The target is an Hpt domain-containing protein from Thiohalophilus.

Target sequence: MHNKPNNIQGRLAQLQRKYARQLPAKIAAIQRDWQALGENMTPDGLEQLMRQCHTLAGTGTSYGFARVTEHCRAIEQLLRAVIEQEQSLDATLSQQIDHHLRQLTEQAEQAADEIRD

Starting minibinder: SLFALLSPAEQRLARALFARMRRLERRARRARREGMTFEEALRSFPDSDREAFALYQEKKDPLFAQ

Backbone model:
């Protein structure tokens, strides 16, 4: 059992590991909300999903996971077009969101493998 | 400085994380204009950001520049 780190190097690593461990659950929540929208599309549901993506995008790069930010921003932009520009959430747009969610899942798995100890 | 002792990867992480903490700090300072104390604003941060902010305050830099 390792002692809790007391130096700057150990503290930074612990913060990054804690963030990385939380990524799978955060992405799973986004996926569940996206699936729920596919079953029952609502304006409130779209707004909630966009907020989740916005929050995750705001932290990814800062904690060392720039690709998480990249894909979350892409989803957020697609959802914003639906909400603010009244663009239809058609099959093409849905496939783009599905693509970014698959990429996010891969990034979370890679992150978990890199910090697995 | 302690910053110079970090690996390049650790330096990149510290820079990115502390840049975020500086942005959050500025937001918390502005909250006083809206009637919120600095401490109240800090308590509104997510848990991970609060832990990172504590480290930032301890090692405040350019904050490793002594």

Every structure here is predicted, and every binding outcome is inferred from those structures rather than measured.

## Mutant 1: D47L

The predicted effect of D47L on affinity is severely detrimental. D47, in the binder's third helix, has no stable contact with the target, yet with leucine there the complex cannot be modelled reliably. The contacts don't explain this, though a negative charge near the target's K18 may matter. We keep the starting sequence as the working design.

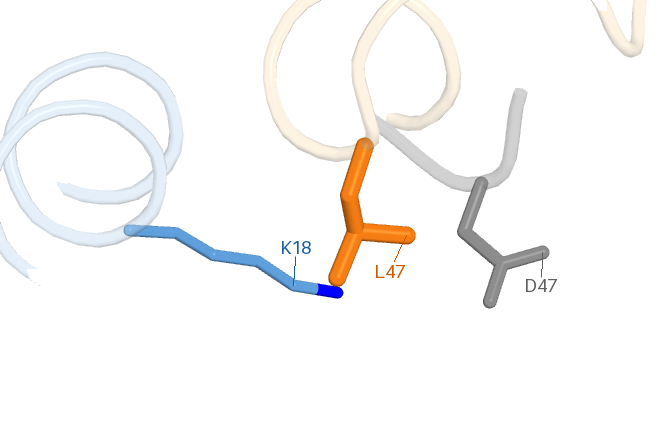
D47L is overlaid on the earlier pose beside target K18, with the old side chain gray, the new one orange and the target blue. Here and below, any dashes link polar atoms that lie close in one sampled model; the description keeps to bonds found in a majority of the models.

## Mutant 2: A14V

Next we examine A14V, and the prediction is a gain in binding. Valine, like alanine, reaches from the first helix to the target's L12, and binder A52 now also meets target Y63. The larger hydrophobic side chain may seat the helices more snugly. This becomes the working design.

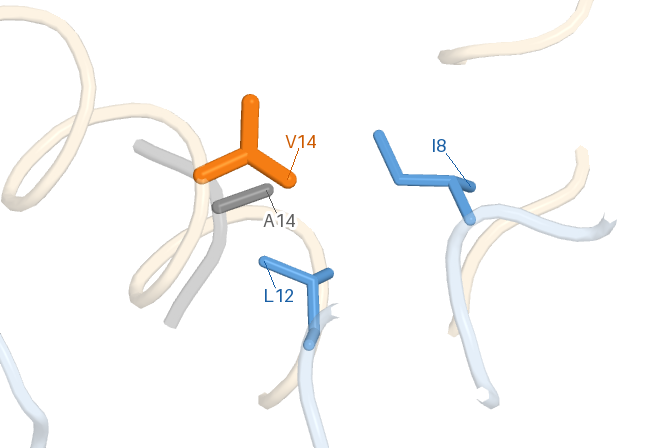
A14V is shown with target I8 and L12.

## Mutant 3: L17V+S48I

Incorporating L17V+S48I is expected to leave affinity about the same. In the first helix, position 17 keeps target Y63 and trades S62 for L12. In the third, isoleucine spreads across target L15, K18, Y19 and Y63, but position 48 loses its backbone hydrogen bond to Y63. Binder D49 loses one too, and A52 leaves target L15. Gains and losses may cancel, and we keep neither mutation.

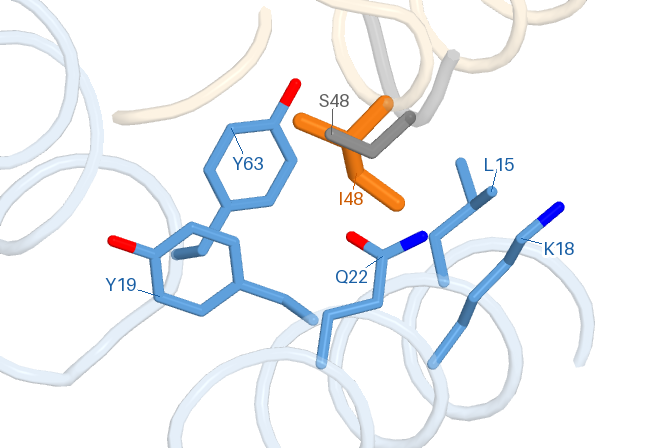
S48I is shown among target L15, K18, Y19, Q22 and Y63.

## Mutant 4: E51Q+K59Y

Swapping in E51Q+K59Y, both in the third helix, is predicted to give an about equally good binder. Glutamine still lies against target K18 without the salt bridge, which binder D47 now supplies, perhaps in compensation. Tyrosine keeps the lysine's contact with target I8 and adds a hydrogen bond to N7. The working design stays as it is.

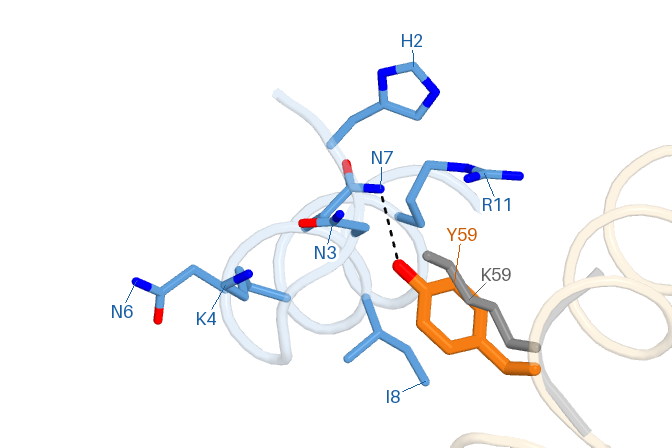
K59Y is shown with the target's N-terminal residues, including N7, I8 and R11.

## Mutant 5: R20M+E58D

Within the binder, R20M+E58D sharply decreases predicted affinity. R20, in the first helix, rests on target S62 and hydrogen-bonds to the backbone of G58, a bond methionine's side chain cannot donate. Binder E58, in the third helix, forms a salt bridge with target R11, which the shorter aspartate may struggle to reach. No dependable complex emerges, and either mutation could be responsible, so we move on.

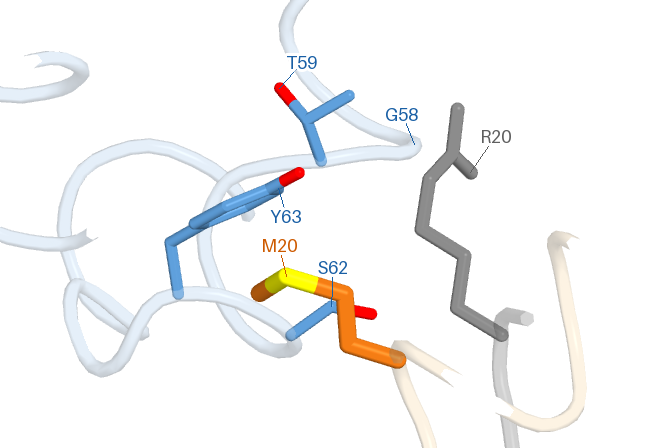
R20M is overlaid on the earlier pose near target G58, T59, S62 and Y63.

## Mutant 6: E51M

For E51M, the computed effect on affinity is strongly detrimental. The glutamate's salt bridge to target K18 becomes impossible, and the binder's placement turns uncertain. Charge alone seems an incomplete explanation, since glutamine was tolerated alongside K59Y. This position probably needs a polar tip beside the lysine, so E51 stays.

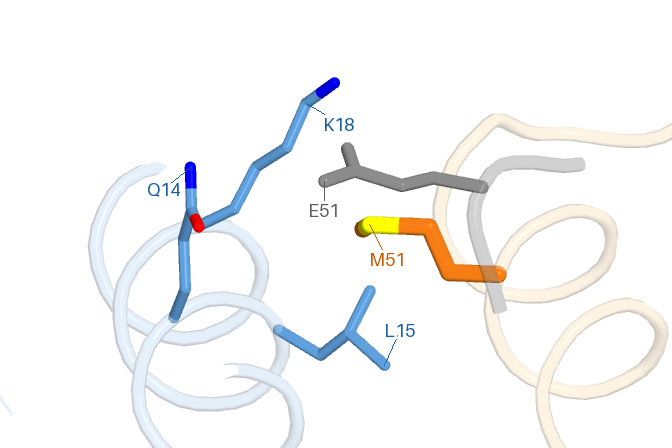
E51M is overlaid on the earlier pose near target Q14, L15 and K18.

## Mutant 7: L63F

With L63F, modelled binding shows a loss relative to the working design. Binder L63, late in the third helix, only grazes target I8. Phenylalanine engages I8 more fully, but binder K59 loses its own contact there. The ring may be displacing a neighbor rather than adding to the interface, and we keep leucine.

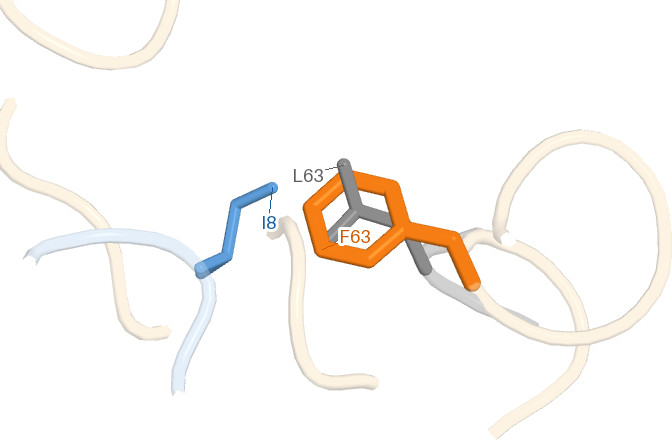
L63F is shown beside target I8.

## Mutant 8: A52M

Incorporating A52M is predicted to reduce affinity greatly. This third-helix alanine nestles against target L15 and Y63, and with methionine there is no convincing bound arrangement. The likely reason is space: where a methyl group already reaches the target, a long side chain can force the proteins apart. Alanine stays.

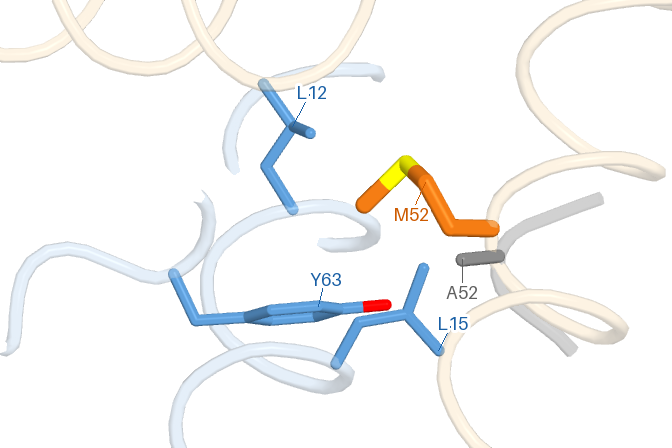
A52M is shown with target L12, L15 and Y63.

## Mutant 9: L6Q+K59R

Swapping in L6Q+K59R is expected to make a much weaker binder. L6, in the loop before the first helix, covers target I8 and Q9, and binder K59 also leans on I8. The mutant cannot be placed with confidence. A polar glutamine may cover I8 poorly, or arginine may sit badly near target R11, but we cannot separate the two, and both are dropped.

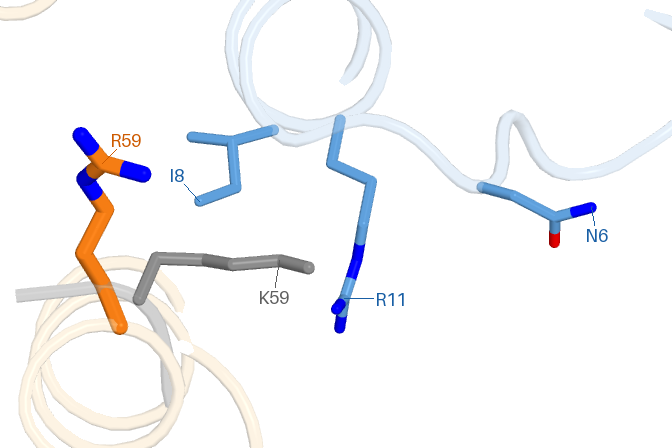
K59R is shown with target N6, I8 and R11.

## Mutant 10: L13F+L55F

The L13F+L55F change leaves the binder's predicted affinity essentially unaltered. In the first helix, F13 meets the same target residues as leucine: L12, Q16 and Y63. In the third, F55 keeps target R11 and L15 and adds L12, while the binder's N-terminal loop picks up target P5 and I8. There seems to be room for rings here, but no reward, so the leucines remain.

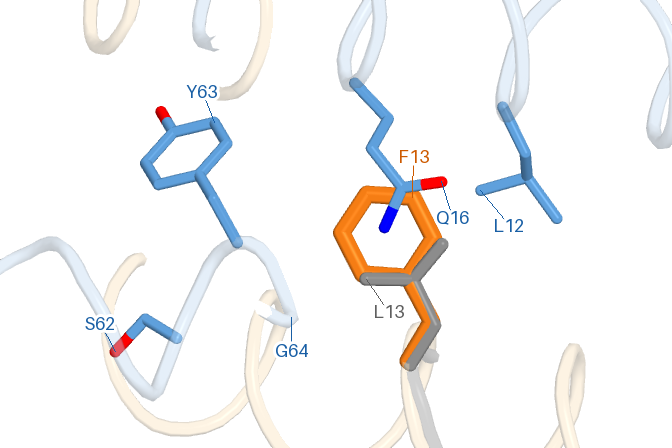
L13F is shown with target L12, Q16, S62, Y63 and G64.

## Mutant 11: S48E+A52F

The expected effect of S48E+A52F on affinity is heavily detrimental. Both small binder residues sit against target Y63, with S48 hydrogen-bonding through its backbone and A52 also touching L15. Enlarging them leaves no trustworthy model of the complex. Given A52M, we suspect crowding at position 52, though the glutamate may contribute. Neither is kept.

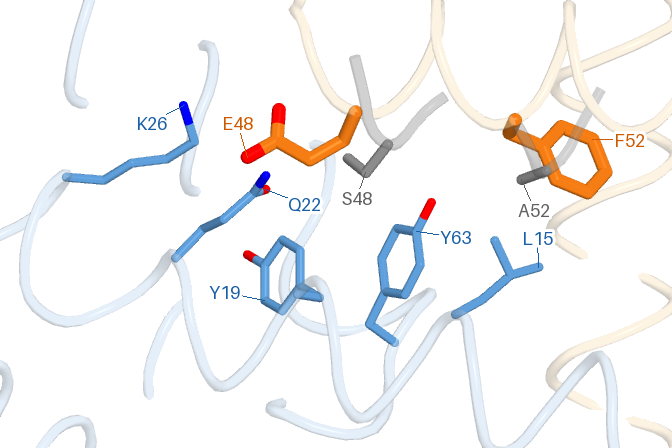
S48E+A52F is shown with target L15, Y19, Q22, K26 and Y63.

## Mutant 12: E10N+R20S

For E10N+R20S, the binding prediction is a large loss against the working design. These first-helix residues contact target Q9 and S62 respectively, and R20 also bonds to the backbone of target G58. Their shorter replacements may fall out of reach, and no reliable binding mode appears. Both mutants lacking R20 have fared badly, but each carries another mutation. We retain E10 and R20.

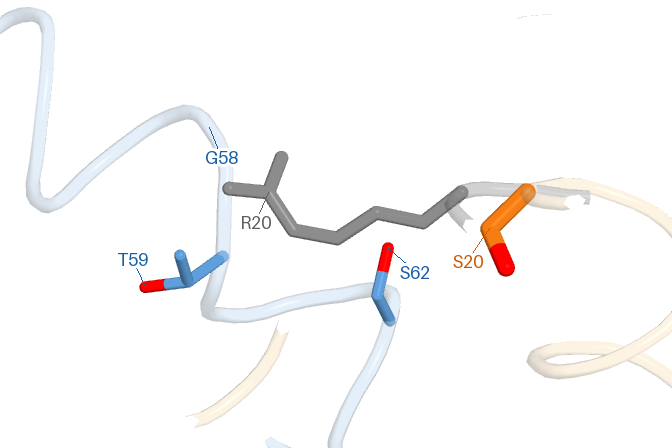
R20S is overlaid on the earlier pose near target G58, T59 and S62.

## Mutant 13: P46D+S48T

Incorporating P46D+S48T is predicted to boost affinity. P46, in the loop before the third helix, has no lasting target contact, whereas aspartate forms a salt bridge with target K26. Threonine keeps target Y63, extends to K18 and Y19, and hydrogen-bonds to Q22. Binder D47 also pairs with K18, although positions 48 and 49 give up backbone hydrogen bonds to Y63.

Acids plausibly suit these lysines, while threonine offers both a methyl for packing and a hydroxyl for bonding. The credit belongs to the pair, and both join A14V in the working design.

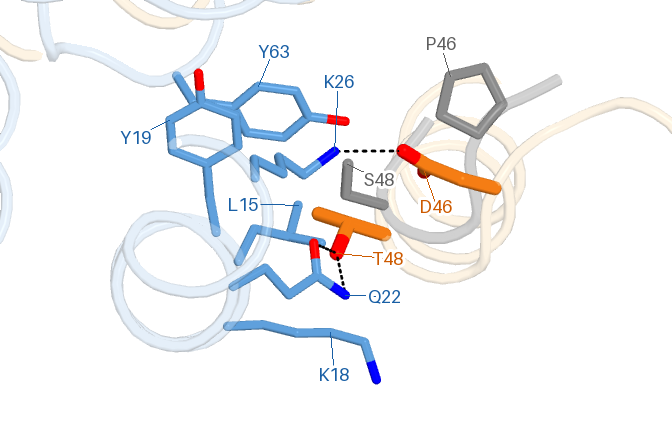
P46D+S48T is shown with target L15, K18, Y19, Q22, K26 and Y63.

## Mutant 14: T48S+E51L

Swapping in T48S+E51L leaves a far weaker binder in the prediction, with no well-defined complex. Serine removes the methyl from a residue lying against target K18, Y19 and Y63. Leucine replaces a glutamate that touches target L15 and pairs with K18. Since serine served earlier and E51M was damaging alone, leucine is the likelier cause. We keep neither.

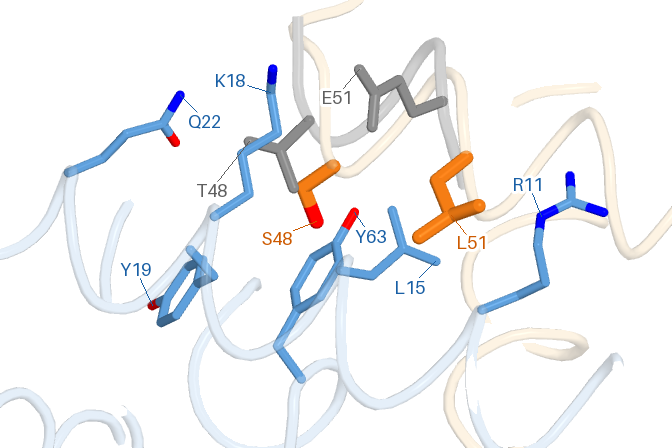
T48S+E51L is overlaid on the earlier pose with target R11, L15, K18, Y19, Q22 and Y63.

## Mutant 15: L2I

Within the binder, L2I makes no clear difference to computed affinity. L2, in the N-terminal loop, has no consistent target contact, and isoleucine merely brushes target I8. Binder L55 gains a contact with I8 as K59 loses one. This looks like reshuffling at the edge of the interface, and the working design is unchanged.

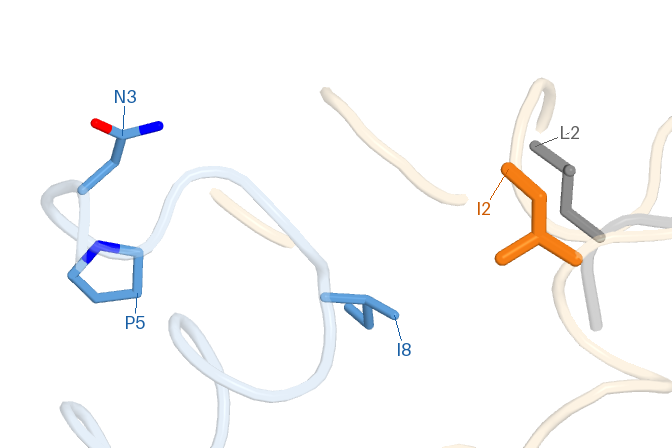
L2I is shown with target N3, P5 and I8.

## Mutant 16: V14A+T48V

The predicted effect of V14A+T48V on affinity is detrimental. Alanine rests against target L12, where V14 lightly touches I8 and L12, but binder L13 loses L12 and K59 loses I8. V48 keeps threonine's packing and regains the backbone bond to target Y63, yet has no hydroxyl for Q22. That missing bond may matter, as may reversing the helpful A14V, and neither mutation is adopted.

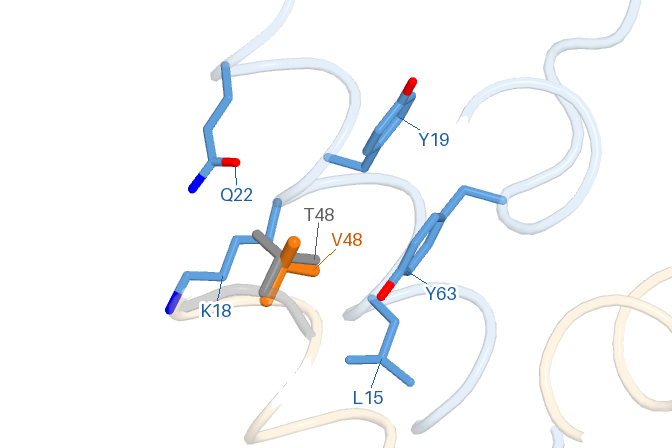
T48V is shown with target L15, K18, Y19, Q22 and Y63.

## What the target wants

The best design carries A14V+P46D+S48T. It is predicted to bind far better than the start, with a confidently modelled interface.

Final sequence: SLFALLSPAEQRLVRALFARMRRLERRARRARREGMTFEEALRSFDDTDREAFALYQEKKDPLFAQ

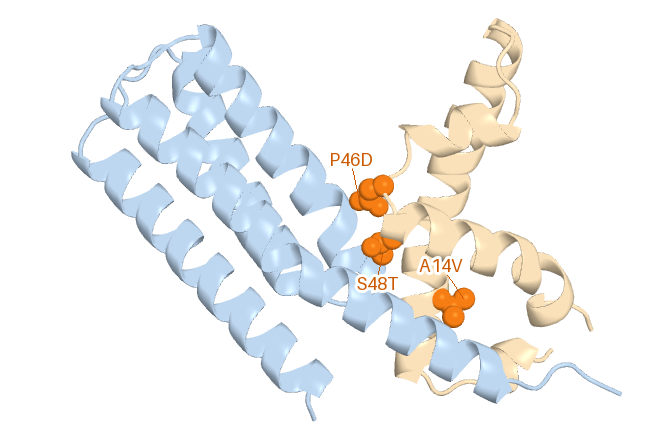
The whole final complex shows the target in pale blue, the binder in pale orange and the mutated side chains as orange spheres.

The predictions favor a hydrophobic center, with binder L13, L17 and A52 covering target L12, L15 and Y63, and valine preferred to alanine at binder position 14. Position 52 does best kept small. At position 48, the favored choice is threonine, which packs against target Y19 and Y63 while bonding to Q22.

Around that center, the models favor acids facing the target's basic residues: binder D46 for K26, D47 and E51 for K18, and E58 for R11. Binder D49 hydrogen-bonds to target Y63. Binder L6 and E10 at target Q9, R20 at S62 and K59 at I8 are worth retaining, though none was tested alone.

The predictions argue against hydrophobic replacements at binder positions 47 and 51, bulk at 52 and phenylalanine at 63. Extra contacts alone are no reason to expect tighter binding.